# Reading a nanobody interface on a cyclic nucleotide-binding domain

The starting design is a nanobody modelled against a cyclic nucleotide-binding domain-containing protein from Actinomycetes.

Target sequence: MARKADRETIDALTRVTDFDAETVEKLAGVGRPVNIPEGWAVMIENTPADKAYIILEGTMEVRRQKQPIAELEAGDVIGEMALVNGKLRNATVVAKTPVKALHLTDSDVAELLDHDPNFASKLQQKATERLD

Starting nanobody: QVQLQESGGGLVQAGGSLRLSCTTSGFTSGINSISWFRQAPGEEREFVGRIKIGNGSTRYADSVKGRFTISRDNAKNTFYLQMNSLKTEDTAVYYCAAFYLSQLTAYWGQGTQVTVSS

Co-folded model of the target and the binder:
């Protein structure tokens, strides 16, 4: 069951993503806002996927075999593919600054899908789609 | 699979400028960002900067901020790293990489050597 959406989270999602208002409200009502200290890993390479994040503030670094491969910023959706596909994590993701993020679990995604069967595709589309 | 090729490296005096190019080809759909990294002998690979494909926003490492600029040509298959006010500490092999966010996977070019002499 969705929690009442937090206004601060709605505003943050609206500011950093181009999701429509309905999707933003659903995400804010289901996900949990979290603060991630600088230096903390939210995902570790070759471990099971059990959560996804939408970055609201701050930057993160993606590492593979202990080497940096990318930096991420607010608006980026992380880890959603492995939640859907059940695959192990391809990389480690570490906070480079203090990070605010929206945290989504398997249960959170399942709840979103109960309300909108196309939600997984919306989330995956956002994570992979490029504005050309 | 995307293919990336760097060019434009070389020898340059400290204080000088150099422009690197990264040409992309093959499967380019779904790239989140193009990044530049560098690696000097005996050191770990270091992030230099990146440009997001969708909105063109850039981010730079503190060590190069204000001196390096990433840009994209109108054809959208070539990305540039303009390096100004070069220092001997900028000597490294420079790599461009295409990052696919959904897969948390990057593909790399072969690298181009930049040597800054005093």
């Amino acid at each position: 069951m969705a929690r009442k959406a937090d206004r601060e989270t709605i505003d943050a999602l609206t500011r950093v993503t181009d999701f429509d208002a309905e999707t933003v409200e659903k995400l804010a009502g289901v996900g949990r806002p979290v603060n991630i200290p600088e230096g903390w890993a939210v995902m570790i390479e070759n471990t099971p996927a059990d959560k996804a994040y939408i970055i609201l503030e701050g930057t993160m670094e993606v590492r593979r075999q202990k080497q940096p491969i990318a930096e991420l910023e607010a608006g980026d959706v992380i880890g959603e593919m492995a939640l859907v596909n059940g695959k192990l994590r391809n990389a480690t993701v570490v906070a480079k600054t203090p990070v605010k993020a929206l945290h989504l679990t398997d249960s959170d995604v399942a709840e979103l899908l109960d309300h909108d069967p196309n939600f997984a595709s919306k989330l995956q589309q956002k994570a992979t789609e490029r504005l050309d | 699979q995307v293919q990336l090729q760097e060019s434009g490296g070389g020898l340059v005096q400290a204080g000088g400028s150099l422009r690197l190019s990264c040409t992309t080809s093959g499967f380019t759909s779904g790239i989140n960002s193009i990044s530049w990294f560098r690696q000097a002998p005996g050191e770990e690979r270091e992030f230099v900067g990146r440009i997001k494909i969708g909105n063109g926003s850039t981010r730079y490492a503190d060590s190069v901020k204000g001196r390096f600029t990433i840009s994209r040509d109108n054809a959208k298959n070539t990305f540039y790293l303009q390096m100004n006010s070069l220092k001997t500490e900028d000597t490294a092999v420079y790599y461009c990489a295409a990052f696919y966010l959904s897969q948390l996977t990057a593909y790399w070019g072969q690298g181009t050597q930049v040597t800054v002499s005093s």

All structures and binding outcomes here are computed, not measured. Numbering is sequential along each chain and follows no antibody scheme.

The nanobody's CDR3 and framework cover a hydrophobic patch on the target's strands, around V62, I69 and L72. Its CDR2 forms salt bridges with target E71, E73 and D76. Each candidate is made from, and compared with, the parent, meaning the best design so far.

## CDR3 and its neighbouring loops

Binder K52 pairs with target E73 and D76, Q103 makes a backbone hydrogen bond to target N90, and A106 rests on target I69. Do K52H, Q103T and A106V together make a better or a worse binder?

A far worse one, by prediction, with no reliable placement on the target. Losing lysine's charge may contribute, but the three effects cannot be separated.

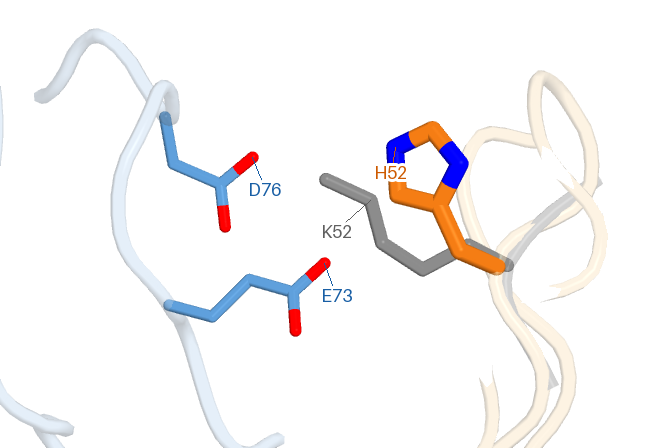
K52H is overlaid on the parent's pose, with the old side chain gray, the new one orange, and target E73 and D76 blue. The close-ups each come from a single predicted structure, whose polar contacts are dashed; only those that persist from model to model count as bonds in the text.

Binder L101 lies against target L72 and D76. Is L101R an upgrade?

Yes, a predicted upgrade, and it becomes the parent. Arginine contacts target V77, hydrogen-bonds to its backbone and forms a salt bridge with E80. A long, positive side chain probably suits this acidic surface.

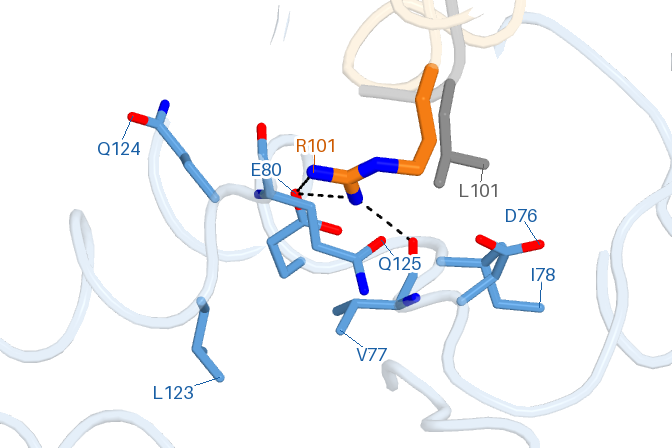
L101R is shown with target D76, V77 and E80.

Binder G30 and Q103 make backbone hydrogen bonds to target T128 and N90, respectively, while T105 hydrogen-bonds to target R64. Does the candidate with G30Y, Q103Y and T105V retain less affinity than the parent?

Yes, it is predicted to retain far less, and no convincing pose emerges. The tyrosines might crowd the interface, though no single mutation can be blamed.

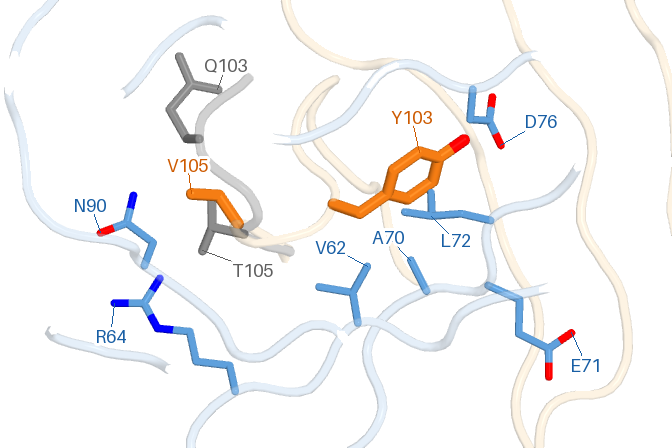
T105V and Q103Y are overlaid on the parent's pose near target R64 and N90.

Binder S29 hydrogen-bonds to the backbone of target E129, S102 grazes target M81, and T105 bonds to target R64. How does predicted affinity change with S29T, S102E and T105I?

It rises, and all three are carried forward. T29 brushes target R130, E102 lies against target M81 and Q124, and I105 meets target R64 and N90. Fuller CDR3 packing may explain the joint gain.

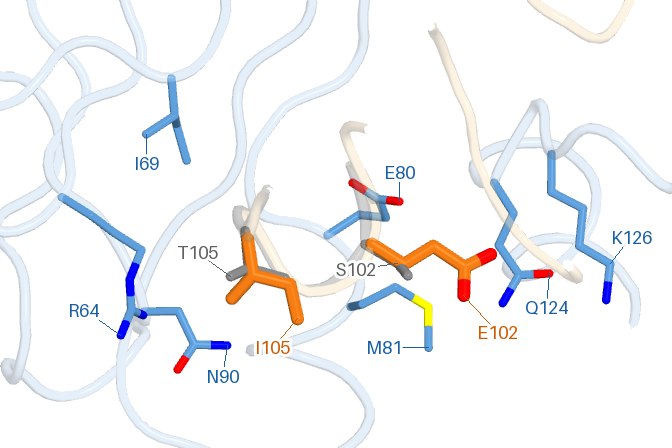
S102E and T105I are shown with target R64, M81, N90 and Q124.

Binder E102 now touches target M81 and Q124. If built, would an E102K candidate beat the parent?

Probably not; it is expected to fall far short. Lysine keeps both partners, so contacts alone do not explain the drop. The reversed charge may be unwelcome near target K126.

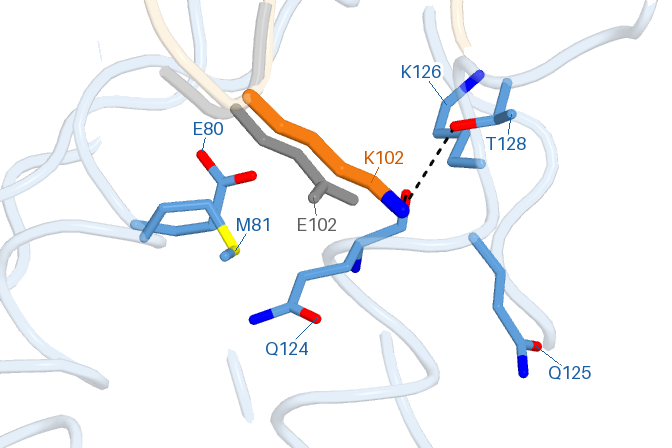
E102K is shown with target M81, Q124 and K126.

Binder R101 engages target E80 and the backbone of V77. Is binding better after R101T?

No, it is predicted to be worse. Threonine only skims target L72, V77, G79 and E80, apparently lacking the reach and charge to replace arginine.

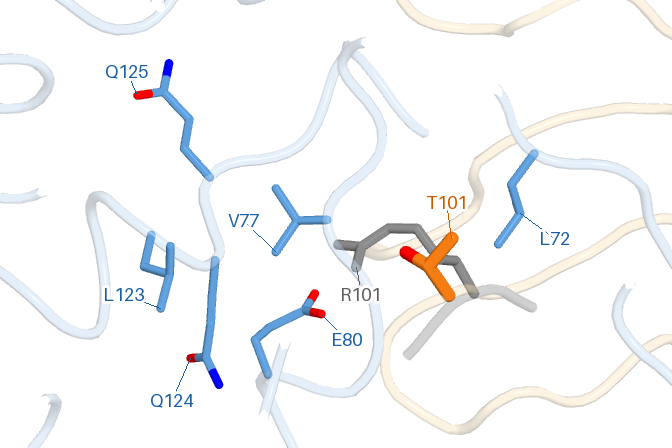
R101T is shown with target L72, V77 and E80.

## CDR1 and the CDR3 face

Binder I31, in CDR1, lightly touches target A127 and L131. Does I31V make a better or a worse binder?

Neither; predicted binding stays comparable, and the parent is kept. Valine rests on target L131 and shares a backbone hydrogen bond with E129, so added contacts need not bring a gain.

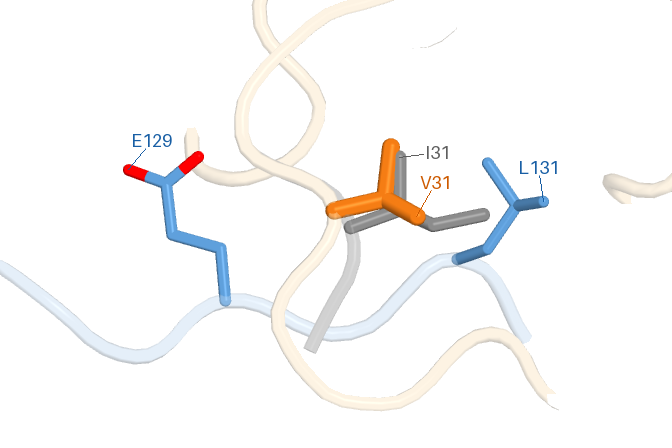
I31V is shown with target E129 and L131.

Binder A106 sits against target I69. Is A106D an upgrade?

No, it is a large predicted downgrade, without a dependable pose. Pressing a charged carboxylate against a hydrophobic side chain probably costs too much lost hydration.

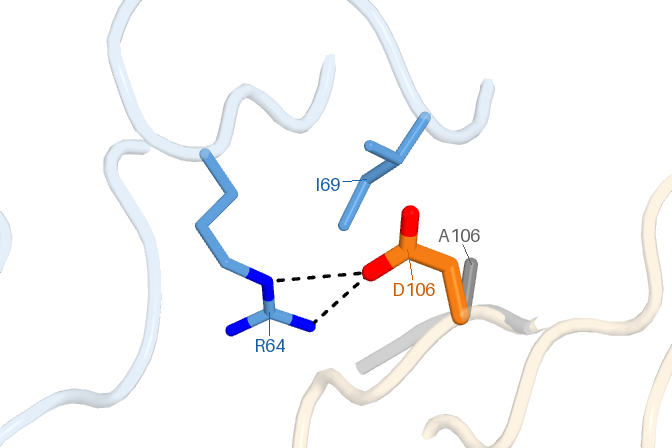
A106D is shown with target R64 and I69.

Binder E102 contacts target M81 and Q124. Does reverting it with E102S leave less affinity?

Yes, predicted affinity is lower. Serine keeps target M81 but loses Q124, suggesting that glutamate's reach or charge contributes to the earlier joint gain.

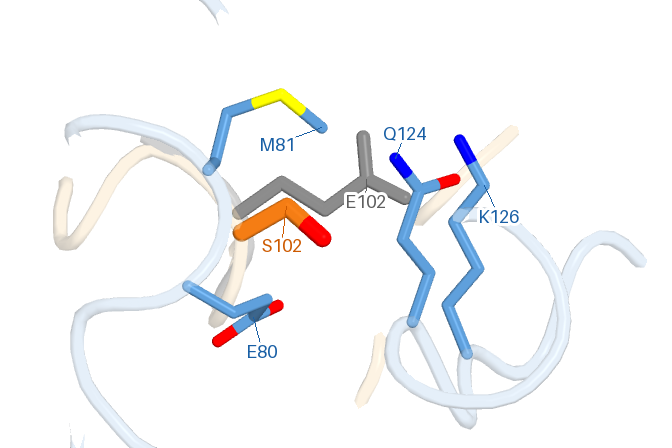
E102S is shown with target M81 and Q124.

Binder T28 touches target L131 and hydrogen-bonds to its backbone. What does T28W do to predicted affinity?

It falls. Tryptophan still touches L131 but loses the bond, and binder I53 and F79 lose hold of that target residue. The bulky ring may disrupt this shared grip.

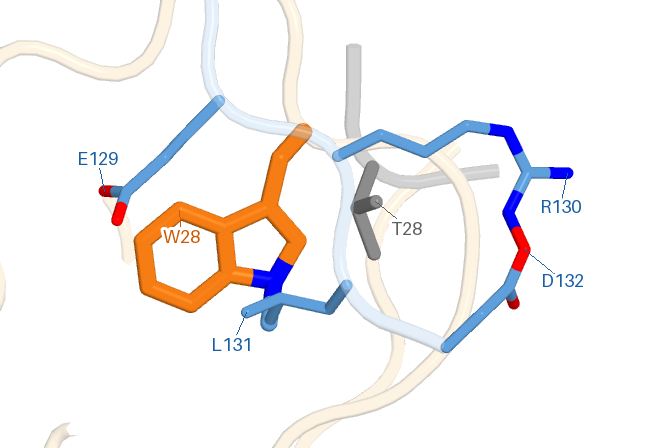
T28W is shown with target R130, L131 and D132.

Binder I31 grazes target A127 and L131, R101 bonds to target V77 and E80, and L104 rests on target A91. Would a candidate with I31L, R101S and L104M beat the parent?

Probably not; its predicted binding is far weaker. L31 brushes target K126 and E129, and M104 reaches target I78, A91 and V93, but S101 has no lasting contact. Losing arginine is a plausible cause, as with R101T, though it is not isolated here.

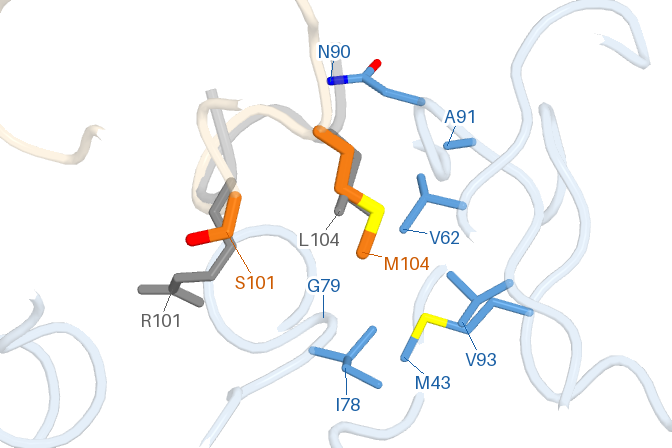
L104M and R101S are shown with target I78, A91 and V93.

## CDR2 and the adjoining CDR1

Binder I53 lies against target A127 and L131. Is binding better after I53F?

No, predicted binding is about the same, and the parent stays. Phenylalanine keeps only target L131, and gains and losses elsewhere may cancel.

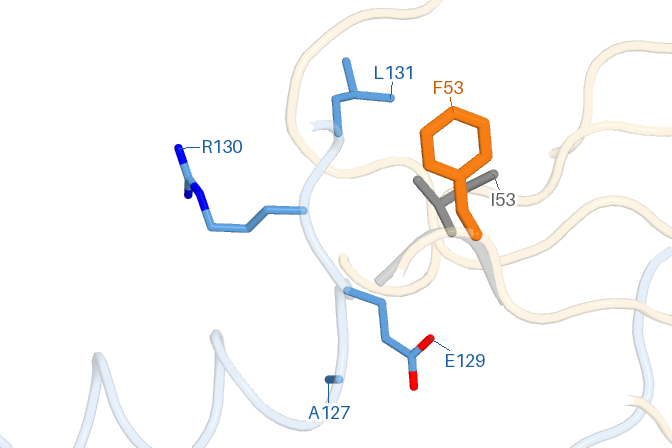
I53F is shown with target A127 and L131.

Binder R50 forms a salt bridge with target E73. Does R50H make a better or a worse binder?

A better one, by prediction, and it becomes the parent. Histidine hydrogen-bonds to E73, while binder R59 gains a salt bridge to that residue and packing against target E71. The smaller side chain may give R59 room to settle.

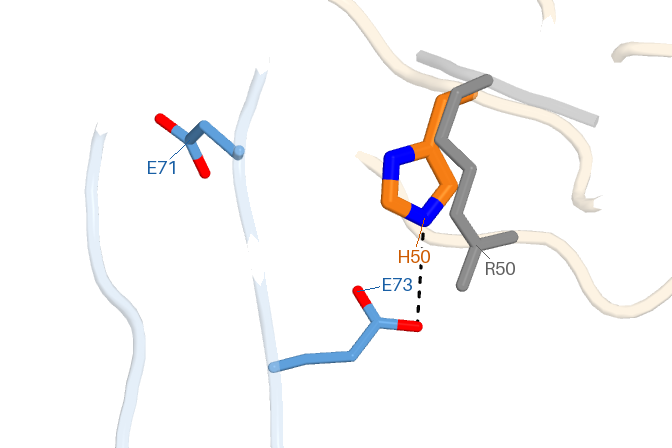
R50H is shown with target E71 and E73.

Binder G30 skims the target from A127 to R130. Is G30S an upgrade?

No, more of a predicted sidegrade, and it is not kept. Serine finds no stable partner, and some packing on target R130 and L131 disappears at little apparent cost.

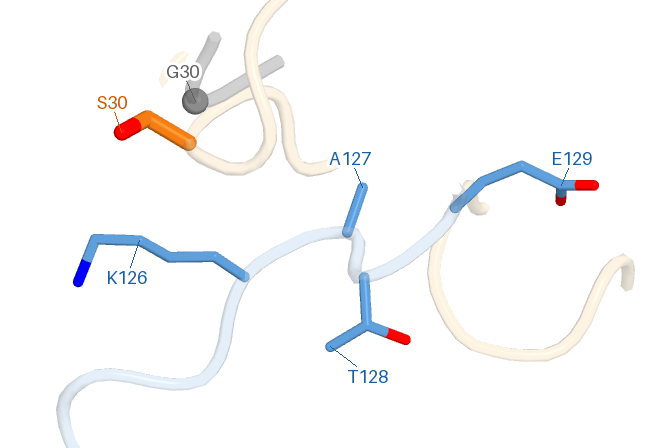
G30S is shown with target A127, T128 and E129.

With binder G30 still skimming that stretch, does G30H leave less affinity than the parent has?

No, modelled affinity is about equal, so glycine stays. Histidine leans on target T128, suggesting that this position can accept a ring without benefiting.

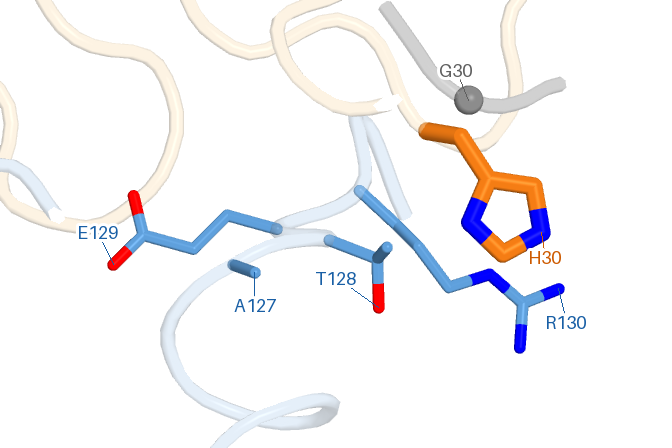
G30H is shown with target A127, T128, E129 and R130.

## The hydrophobic patch and the rim

Binder F99 covers target V62, I69, A70 and L72. How does predicted affinity respond to F99L?

It falls steeply, and the candidate cannot be placed with confidence. Leucine is also hydrophobic, but probably cannot span the patch as the aromatic ring does.

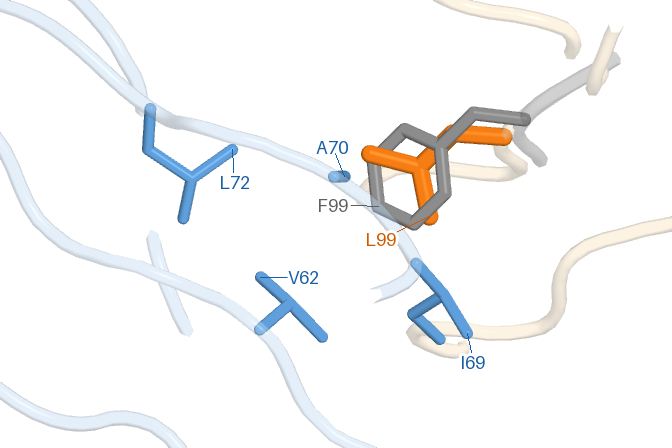
F99L is shown with target V62, I69, A70 and L72.

Binder G54 makes a backbone hydrogen bond to target E129. Would a G54K candidate beat the parent?

Probably not; they are predicted to be even, and the parent remains. Lysine instead pairs with target D18, perhaps exchanging one modest interaction for another.

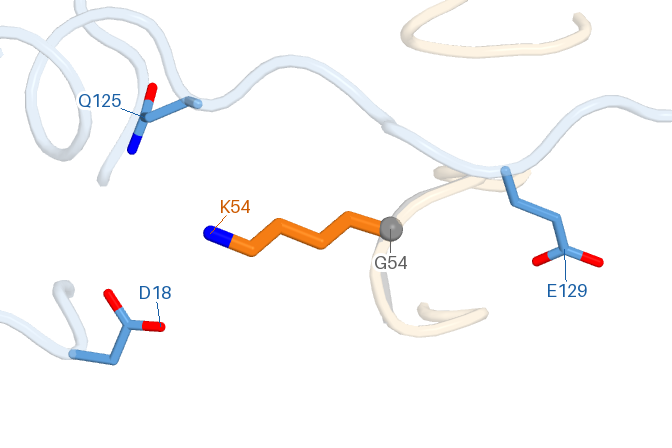
G54K is shown with target D18, Q125 and E129.

Binder T29 touches target R130, F99 covers the hydrophobic patch, and E102 meets target M81 and A127. Is binding better after T29S, F99L and E102S?

No, it is predicted to be worse. S29 grazes target T128, L99 keeps only target A70, and S102 touches target M81 and hydrogen-bonds to E80. Reduced coverage of the patch probably hurts, though it is unclear why the drop is milder than with F99L alone.

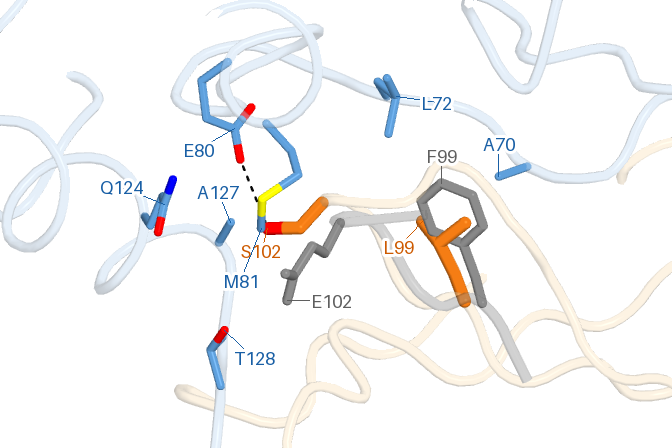
E102S and F99L are shown with target A70, L72, E80 and M81.

## The whole interface

The best design overall carries S29T, R50H, L101R, S102E and T105I. It is predicted to bind far better than the start, with moderate confidence in the modelled interface.

Final nanobody: QVQLQESGGGLVQAGGSLRLSCTTSGFTTGINSISWFRQAPGEEREFVGHIKIGNGSTRYADSVKGRFTISRDNAKNTFYLQMNSLKTEDTAVYYCAAFYREQLIAYWGQGTQVTVSS

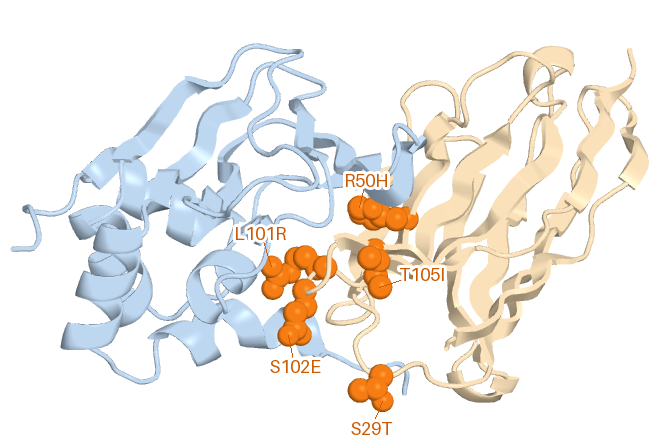
The final complex shows the target in pale blue and the binder in pale orange, with changed side chains as orange spheres.

The predictions favor a binder with aromatic F99 on the target's hydrophobic strands, supported by F37, W108 and a small, nonpolar A106 around target I69. They favor long, positive R101 reaching target V77 and E80, and glutamate at binder position 102 beside target M81. In CDR2, the preferred arrangement sets hydrogen-bonding H50 and positive K52 and R59 against target E71, E73 and D76. In CDR1, compact, polar T28 suits target L131.

Binder positions 30, 31, 53 and 54 tolerate the single mutations tried, without predicted gain. The predictions argue against aspartate at 106, lysine or serine at 102, a short side chain at 101, tryptophan at 28 and losing the ring at 99.